Scientist: The target is a DUF1491 domain-containing protein from Methyloligella: MTRLKSELWVRAYMWRLEGEGVPTVIVRRGNTEAGAIYILINRLDRTVRLFGPAPAGLAEAAGERSFVALFEGRFVPEIDANERLMREAEFDPDLWVVEAEDRAGRHFLEDWLADDAGF

The starting nanobody, numbered sequentially, is: QVQLVESGGGSVQPGGSLRLSCVVSGYTFSDLEYGWFRQVPGKGLEWVSGITPGGDSTYYADSVKGRFTISQDNAKNTVYLQMNSLKPEDTAMYYCAAKEGLSSSGYGKVYWGKGTQVTVSS

Every structure, gain and loss here is a computational estimate, not a measurement.

The first round puts aspartate in place of the binder's Tyr34, alanine in place of Gly50 and leucine in place of Tyr107. The first two positions graze target Trp15; Tyr107, in CDR3, lies against target Pro23, Thr24 and Val25 and hydrogen-bonds to Glu101. Do these mutations disrupt association?

Colleague: Yes, predicted association is severely disrupted, with no reliable pose. Leucine cannot make that hydrogen bond, but any of the three could be responsible.

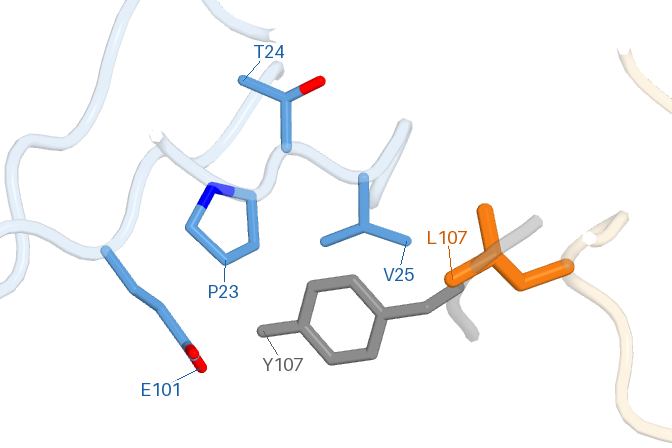
Leucine (orange) in place of Tyr107 (gray), on the earlier pose, with target Pro23, Thr24, Val25 and Glu101 (blue). The close-ups each come from a single predicted structure, whose polar contacts are dashed; the text counts only contacts that most of the models share.

Scientist: Is complex formation favoured or disfavoured by phenylalanine alone in place of Tyr34, the CDR1 residue brushing target Trp15?

Colleague: Strongly disfavoured, and the prediction finds no convincing complex. Only a hydroxyl is removed, and the faint target contact doesn't explain its importance.

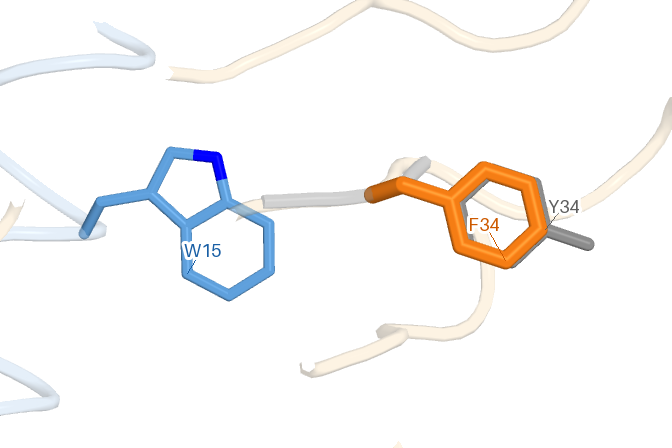
Phenylalanine in place of Tyr34, overlaid beside target Trp15.

Scientist: How would you classify glycine in place of CDR3's Ser105, which has no lasting target contact?

Colleague: Highly detrimental to predicted affinity, leaving the binder's placement uncertain. Contacts offer no explanation, though glycine may loosen the loop.

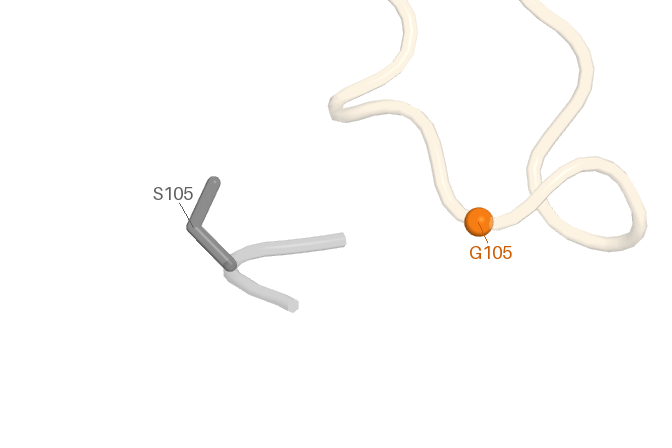
Glycine in place of Ser105, on the earlier pose.

Scientist: Would phenylalanine in place of CDR3's Ala98, which skims target Trp15, outcompete the working design, still our starting sequence?

Colleague: No, it is expected to lose badly, and no dependable pose emerges. The ring may not fit where a methyl group sits.

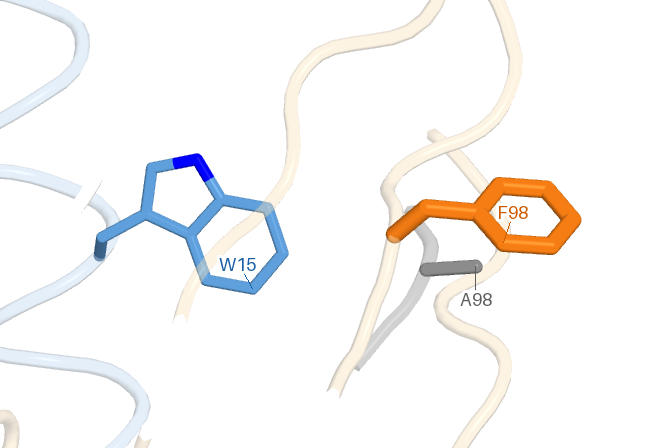
Phenylalanine in place of Ala98, with target Trp15.

Scientist: Now CDR3 takes serine in place of Leu102, serine in place of Gly106 and tyrosine in place of Lys109. Leu102 grazes target Ile26, Gly106 grazes target Val25, and Lys109 has no consistent partner. Is association disrupted?

Colleague: Yes, severely, with no trustworthy complex predicted. Such light contacts explain little; the mutations may together reshape the loop.

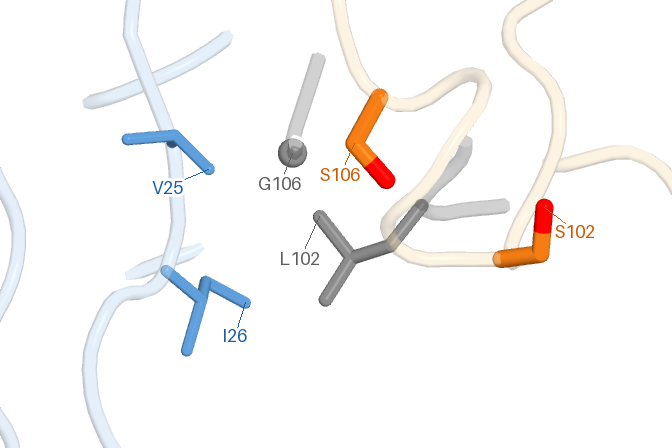
Serines in place of Gly106 and Leu102, overlaid beside target Val25 and Ile26.

Scientist: Take glutamate in place of Tyr59, methionine in place of Leu102 and phenylalanine in place of Tyr107. CDR2's Tyr59 rests on the target's helical Leu8, Arg11, Ala12 and Trp15, hydrogen-bonding to Trp15. Leu102 brushes target Ile26, and Tyr107 bonds to target Glu101. Is complex formation favoured?

Colleague: It is predicted to be heavily disfavoured, with the pose unresolved. Losing Tyr59's ring and Tyr107's hydroxyl could weaken two separate patches, though their shares are unknown.

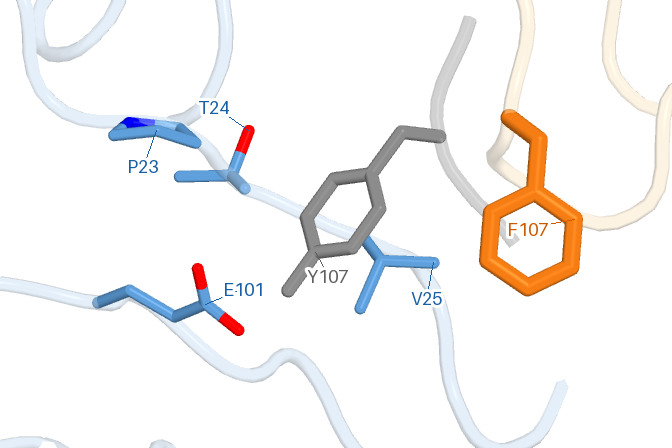
Phenylalanine in place of Tyr107, overlaid beside target Pro23, Thr24, Val25 and Glu101.

Scientist: Classify isoleucine in place of Gly50, lysine in place of Tyr107 and histidine in place of Val110. CDR2's Gly50 skims target Trp15, Tyr107 covers target Pro23 through Val25 and Glu101, and CDR3's Val110 leans on target Glu18.

Colleague: Very detrimental to computed affinity, with no credible pose. Lysine could in principle pair with target Glu101, but lost aromatic packing or crowding near Trp15 may outweigh that.

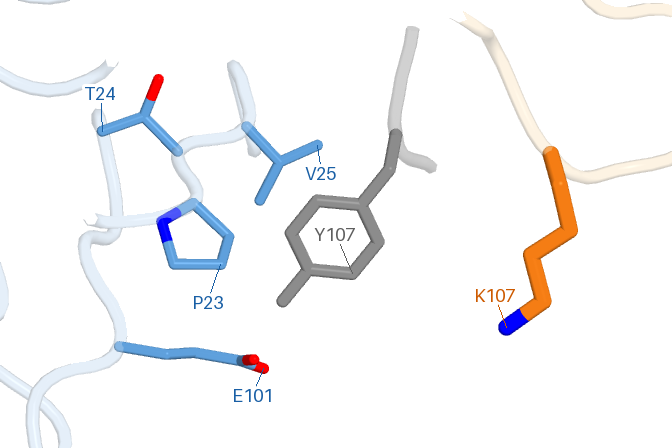
Lysine in place of Tyr107, overlaid beside target Pro23, Thr24, Val25 and Glu101.

Scientist: Would methionine in place of Tyr34, at the edge of target Trp15, outcompete the working design?

Colleague: No, it is predicted to lose by a wide margin, without a settled pose. Both methionine and phenylalanine lack tyrosine's hydroxyl, so perhaps the complete side chain supports the binder's own shape.

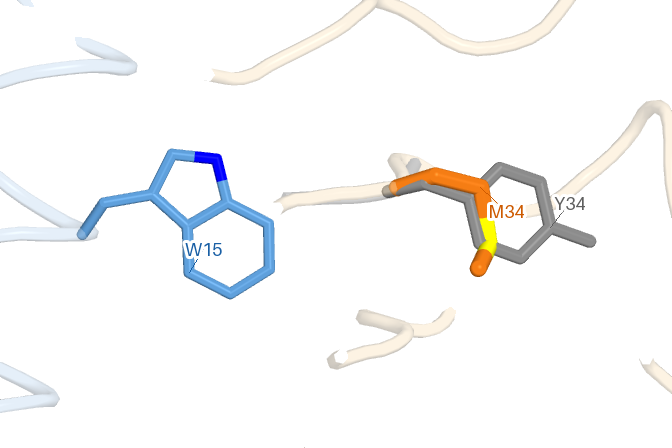
Methionine in place of Tyr34, overlaid beside target Trp15.

Scientist: Does glycine in place of CDR2's Ser57, which sits against target Leu8, disrupt association?

Colleague: No, predicted association is promoted, and this becomes the working design. Gly57 only grazes Leu8, so added contact isn't the explanation. Glycine's backbone freedom may let CDR2 settle more comfortably.

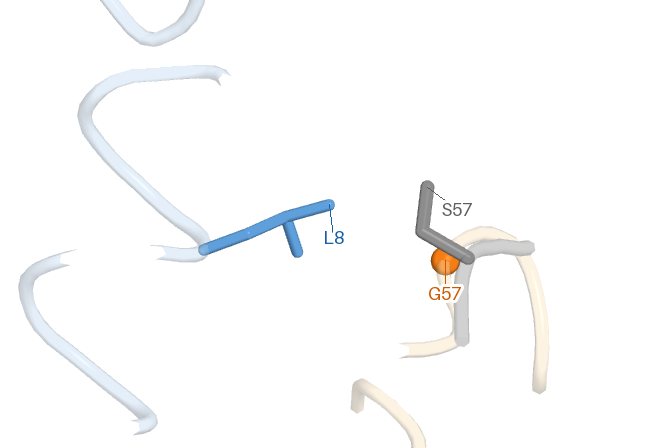
Glycine in place of Ser57, with target Leu8.

Scientist: This round puts asparagine in place of Glu33, arginine in place of Gly50 and isoleucine in place of Tyr59. CDR1's Glu33 forms a salt bridge with target Arg11. Like Tyr59, it hydrogen-bonds to target Trp15, which Gly50 just reaches. Is complex formation favoured or disfavoured?

Colleague: Strongly disfavoured, with no reliable arrangement predicted. Asparagine cannot keep the salt bridge, isoleucine lacks the hydroxyl, and arginine adds bulk and positive charge near target Arg11. Each might contribute.

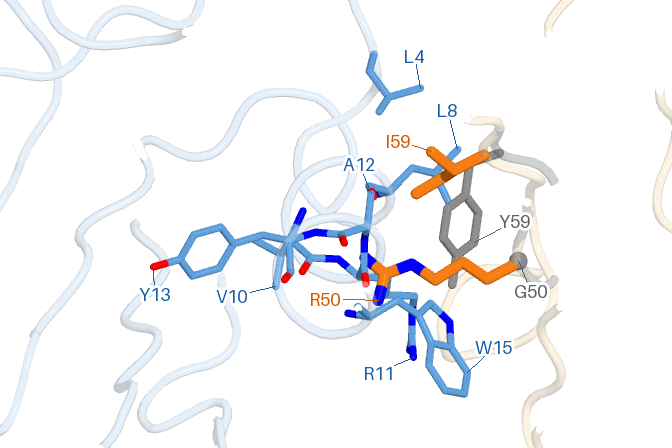
Isoleucine in place of Tyr59 and arginine in place of Gly50, overlaid beside target residues including Leu8, Arg11, Ala12 and Trp15.

Scientist: Is leucine in place of CDR3's Ala97, which lies against target Trp15, enhancing, neutral or detrimental?

Colleague: Detrimental to predicted affinity. Leucine still meets Trp15 but gains no new partner, suggesting that alanine already fills the available space.

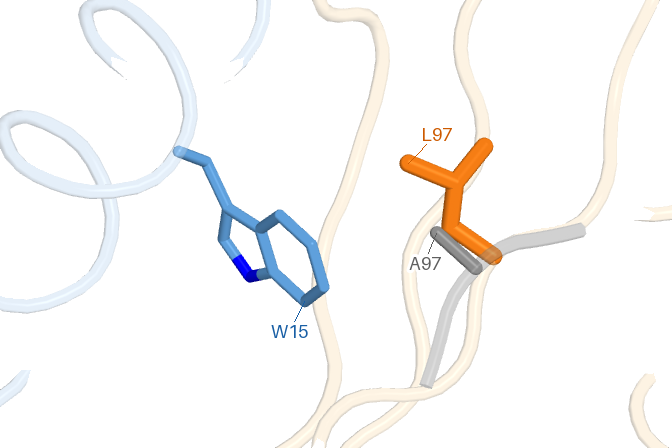
Leucine in place of Ala97, with target Trp15.

Scientist: Consider valine in place of Thr58, tryptophan in place of Tyr59 and leucine in place of Tyr107. CDR2's Thr58 brushes target Leu8, while the tyrosines pack and hydrogen-bond at target Trp15 and Glu101 respectively. Would this outcompete the working design?

Colleague: No, it is expected to fall far behind, with no clear pose. All three mutations remove hydroxyls, and greater hydrophobicity may be a poor substitute for well-placed hydrogen bonds.

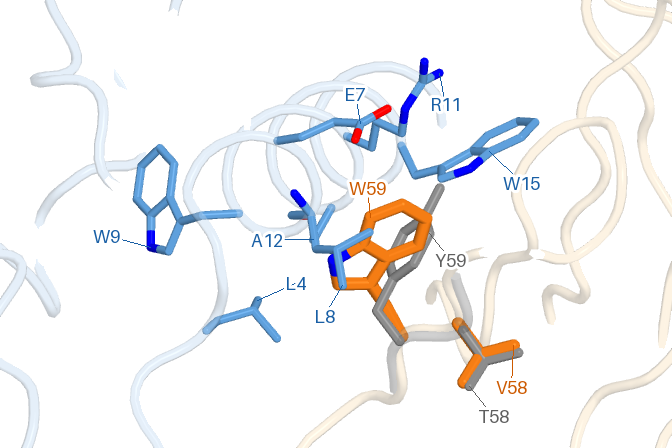
Tryptophan in place of Tyr59 and valine in place of Thr58, overlaid beside target residues including Leu8, Arg11, Ala12 and Trp15.

Scientist: What about phenylalanine in place of Ala98, threonine in place of Lys99 and arginine in place of Val110? In CDR3, Ala98 skims target Trp15, Lys99 lies against it, and Val110 meets target Glu18. Is association disrupted?

Colleague: Yes, severely, and the modelled placement is unreliable. Phenylalanine at 98 is very damaging alone, so this says little about the other two mutations.

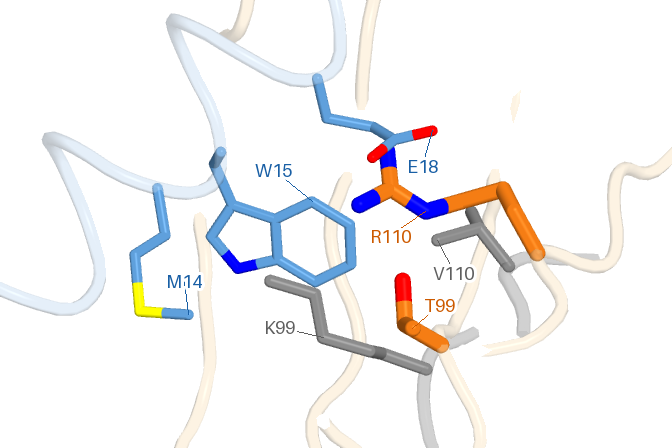
Arginine in place of Val110 and threonine in place of Lys99, overlaid beside target Met14, Trp15 and Glu18.

Scientist: Next come lysine in place of Pro53, glycine in place of Tyr59 and tyrosine in place of Gly106. CDR2's Pro53 grazes target Arg11, Tyr59 covers the target helix, and Gly106 brushes target Val25. Is complex formation favoured?

Colleague: The prediction strongly disfavours it and offers no convincing pose. Glycine removes Tyr59's entire side chain, while replacing proline and glycine elsewhere could distort both loops.

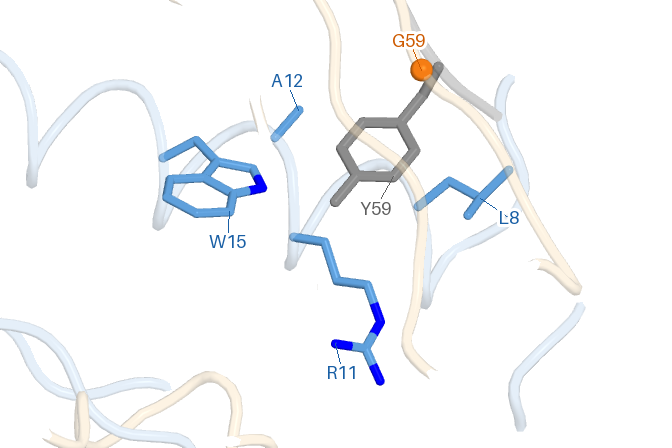
Glycine in place of Tyr59, overlaid beside target Leu8, Arg11, Ala12 and Trp15.

Scientist: Classify tyrosine in place of Ala97, again the methyl group against target Trp15.

Colleague: Highly detrimental to computed affinity. Unlike leucine, tyrosine leaves no dependable pose. The penalty grows with size, consistent with a tight space.

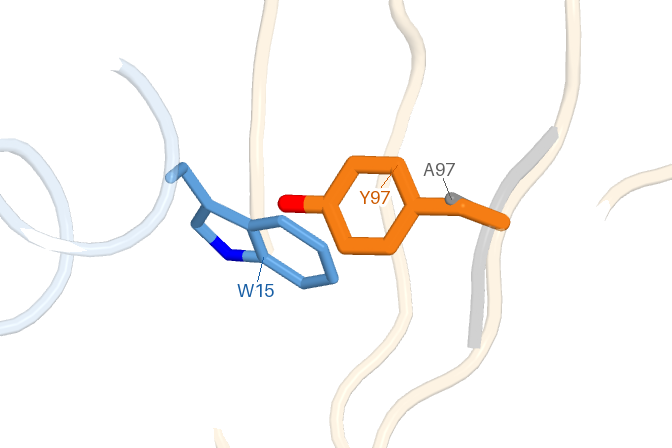
Tyrosine in place of Ala97, overlaid beside target Trp15.

Scientist: CDR3 now takes aspartate in place of Leu102, leucine in place of Ser103 and threonine in place of Ser104. In the working design, Leu102 rests on target Met14 and Ile26, Ser103 grazes target Val25, and Ser104 has no regular partner. Would this variant outcompete it?

Colleague: Yes, it is predicted to, and all three mutations are kept. Asp102 makes no lasting contact, Leu103 nestles against target Arg11, Ile26 and Trp96, and Thr104 brushes target Arg29. The backbone of binder Gly101 gains a hydrogen bond to target Arg11, while binder Glu33 loses its bond to target Trp15. Shifting the leucine one position may seat the loop better between the target's helix and strands, though no mutation can be credited alone.

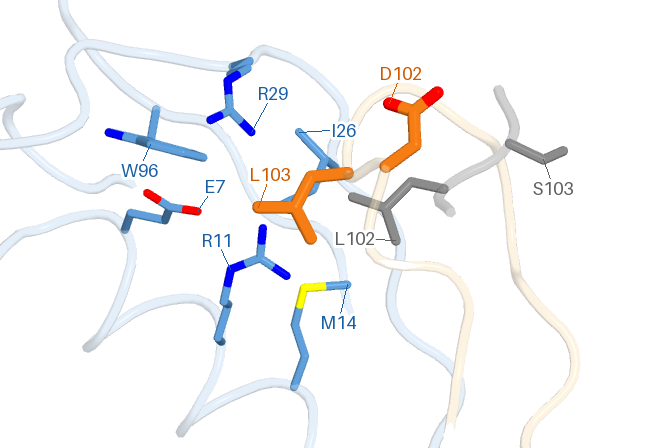
Leucine in place of Ser103 and aspartate in place of Leu102, with the old binder overlaid on the new pose, beside target Glu7, Arg11, Met14, Ile26, Arg29 and Trp96.

Scientist: Which design is best overall?

Colleague: The one carrying Gly57, Asp102, Leu103 and Thr104. It is predicted to be far better than the start, with a confidently modelled interface: QVQLVESGGGSVQPGGSLRLSCVVSGYTFSDLEYGWFRQVPGKGLEWVSGITPGGDGTYYADSVKGRFTISQDNAKNTVYLQMNSLKPEDTAMYYCAAKEGDLTSGYGKVYWGKGTQVTVSS

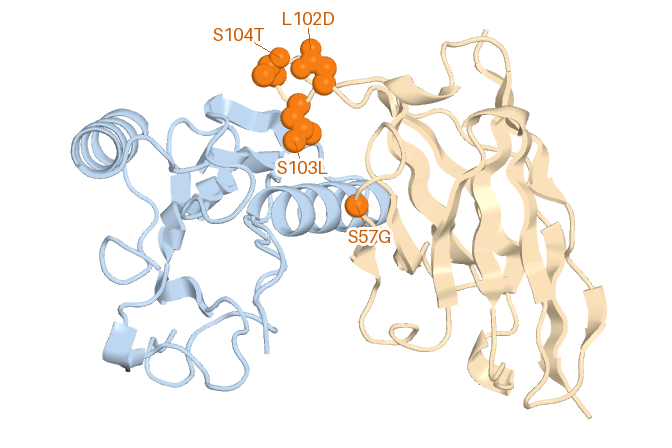
The final complex, with the target pale blue, the binder pale orange and the changed side chains as orange spheres.

Scientist: What does this target want from a binder?

Colleague: The predictions favour surrounding target Trp15 with the binder's aromatic Tyr59 and framework Phe37 and Trp47, alongside Lys99's long chain and a small Ala97. Target Arg11 suits an acidic side chain at binder position 33 and a backbone hydrogen bond from Gly101. In CDR3, they favour hydrophobic Leu103 against target Ile26 and Trp96, Val110 against target Glu18, and Tyr107 covering target Pro23 through Val25 while bonding to Glu101. Most of these preferences are inferred from contacts or combined mutations.

Single mutations support glycine at binder position 57 and keeping Tyr34 and Ser105, despite their scant target contact. The predictions argue against bulk at 97 or 98, and against combinations that enlarge Gly50 or give up Tyr59 or Tyr107.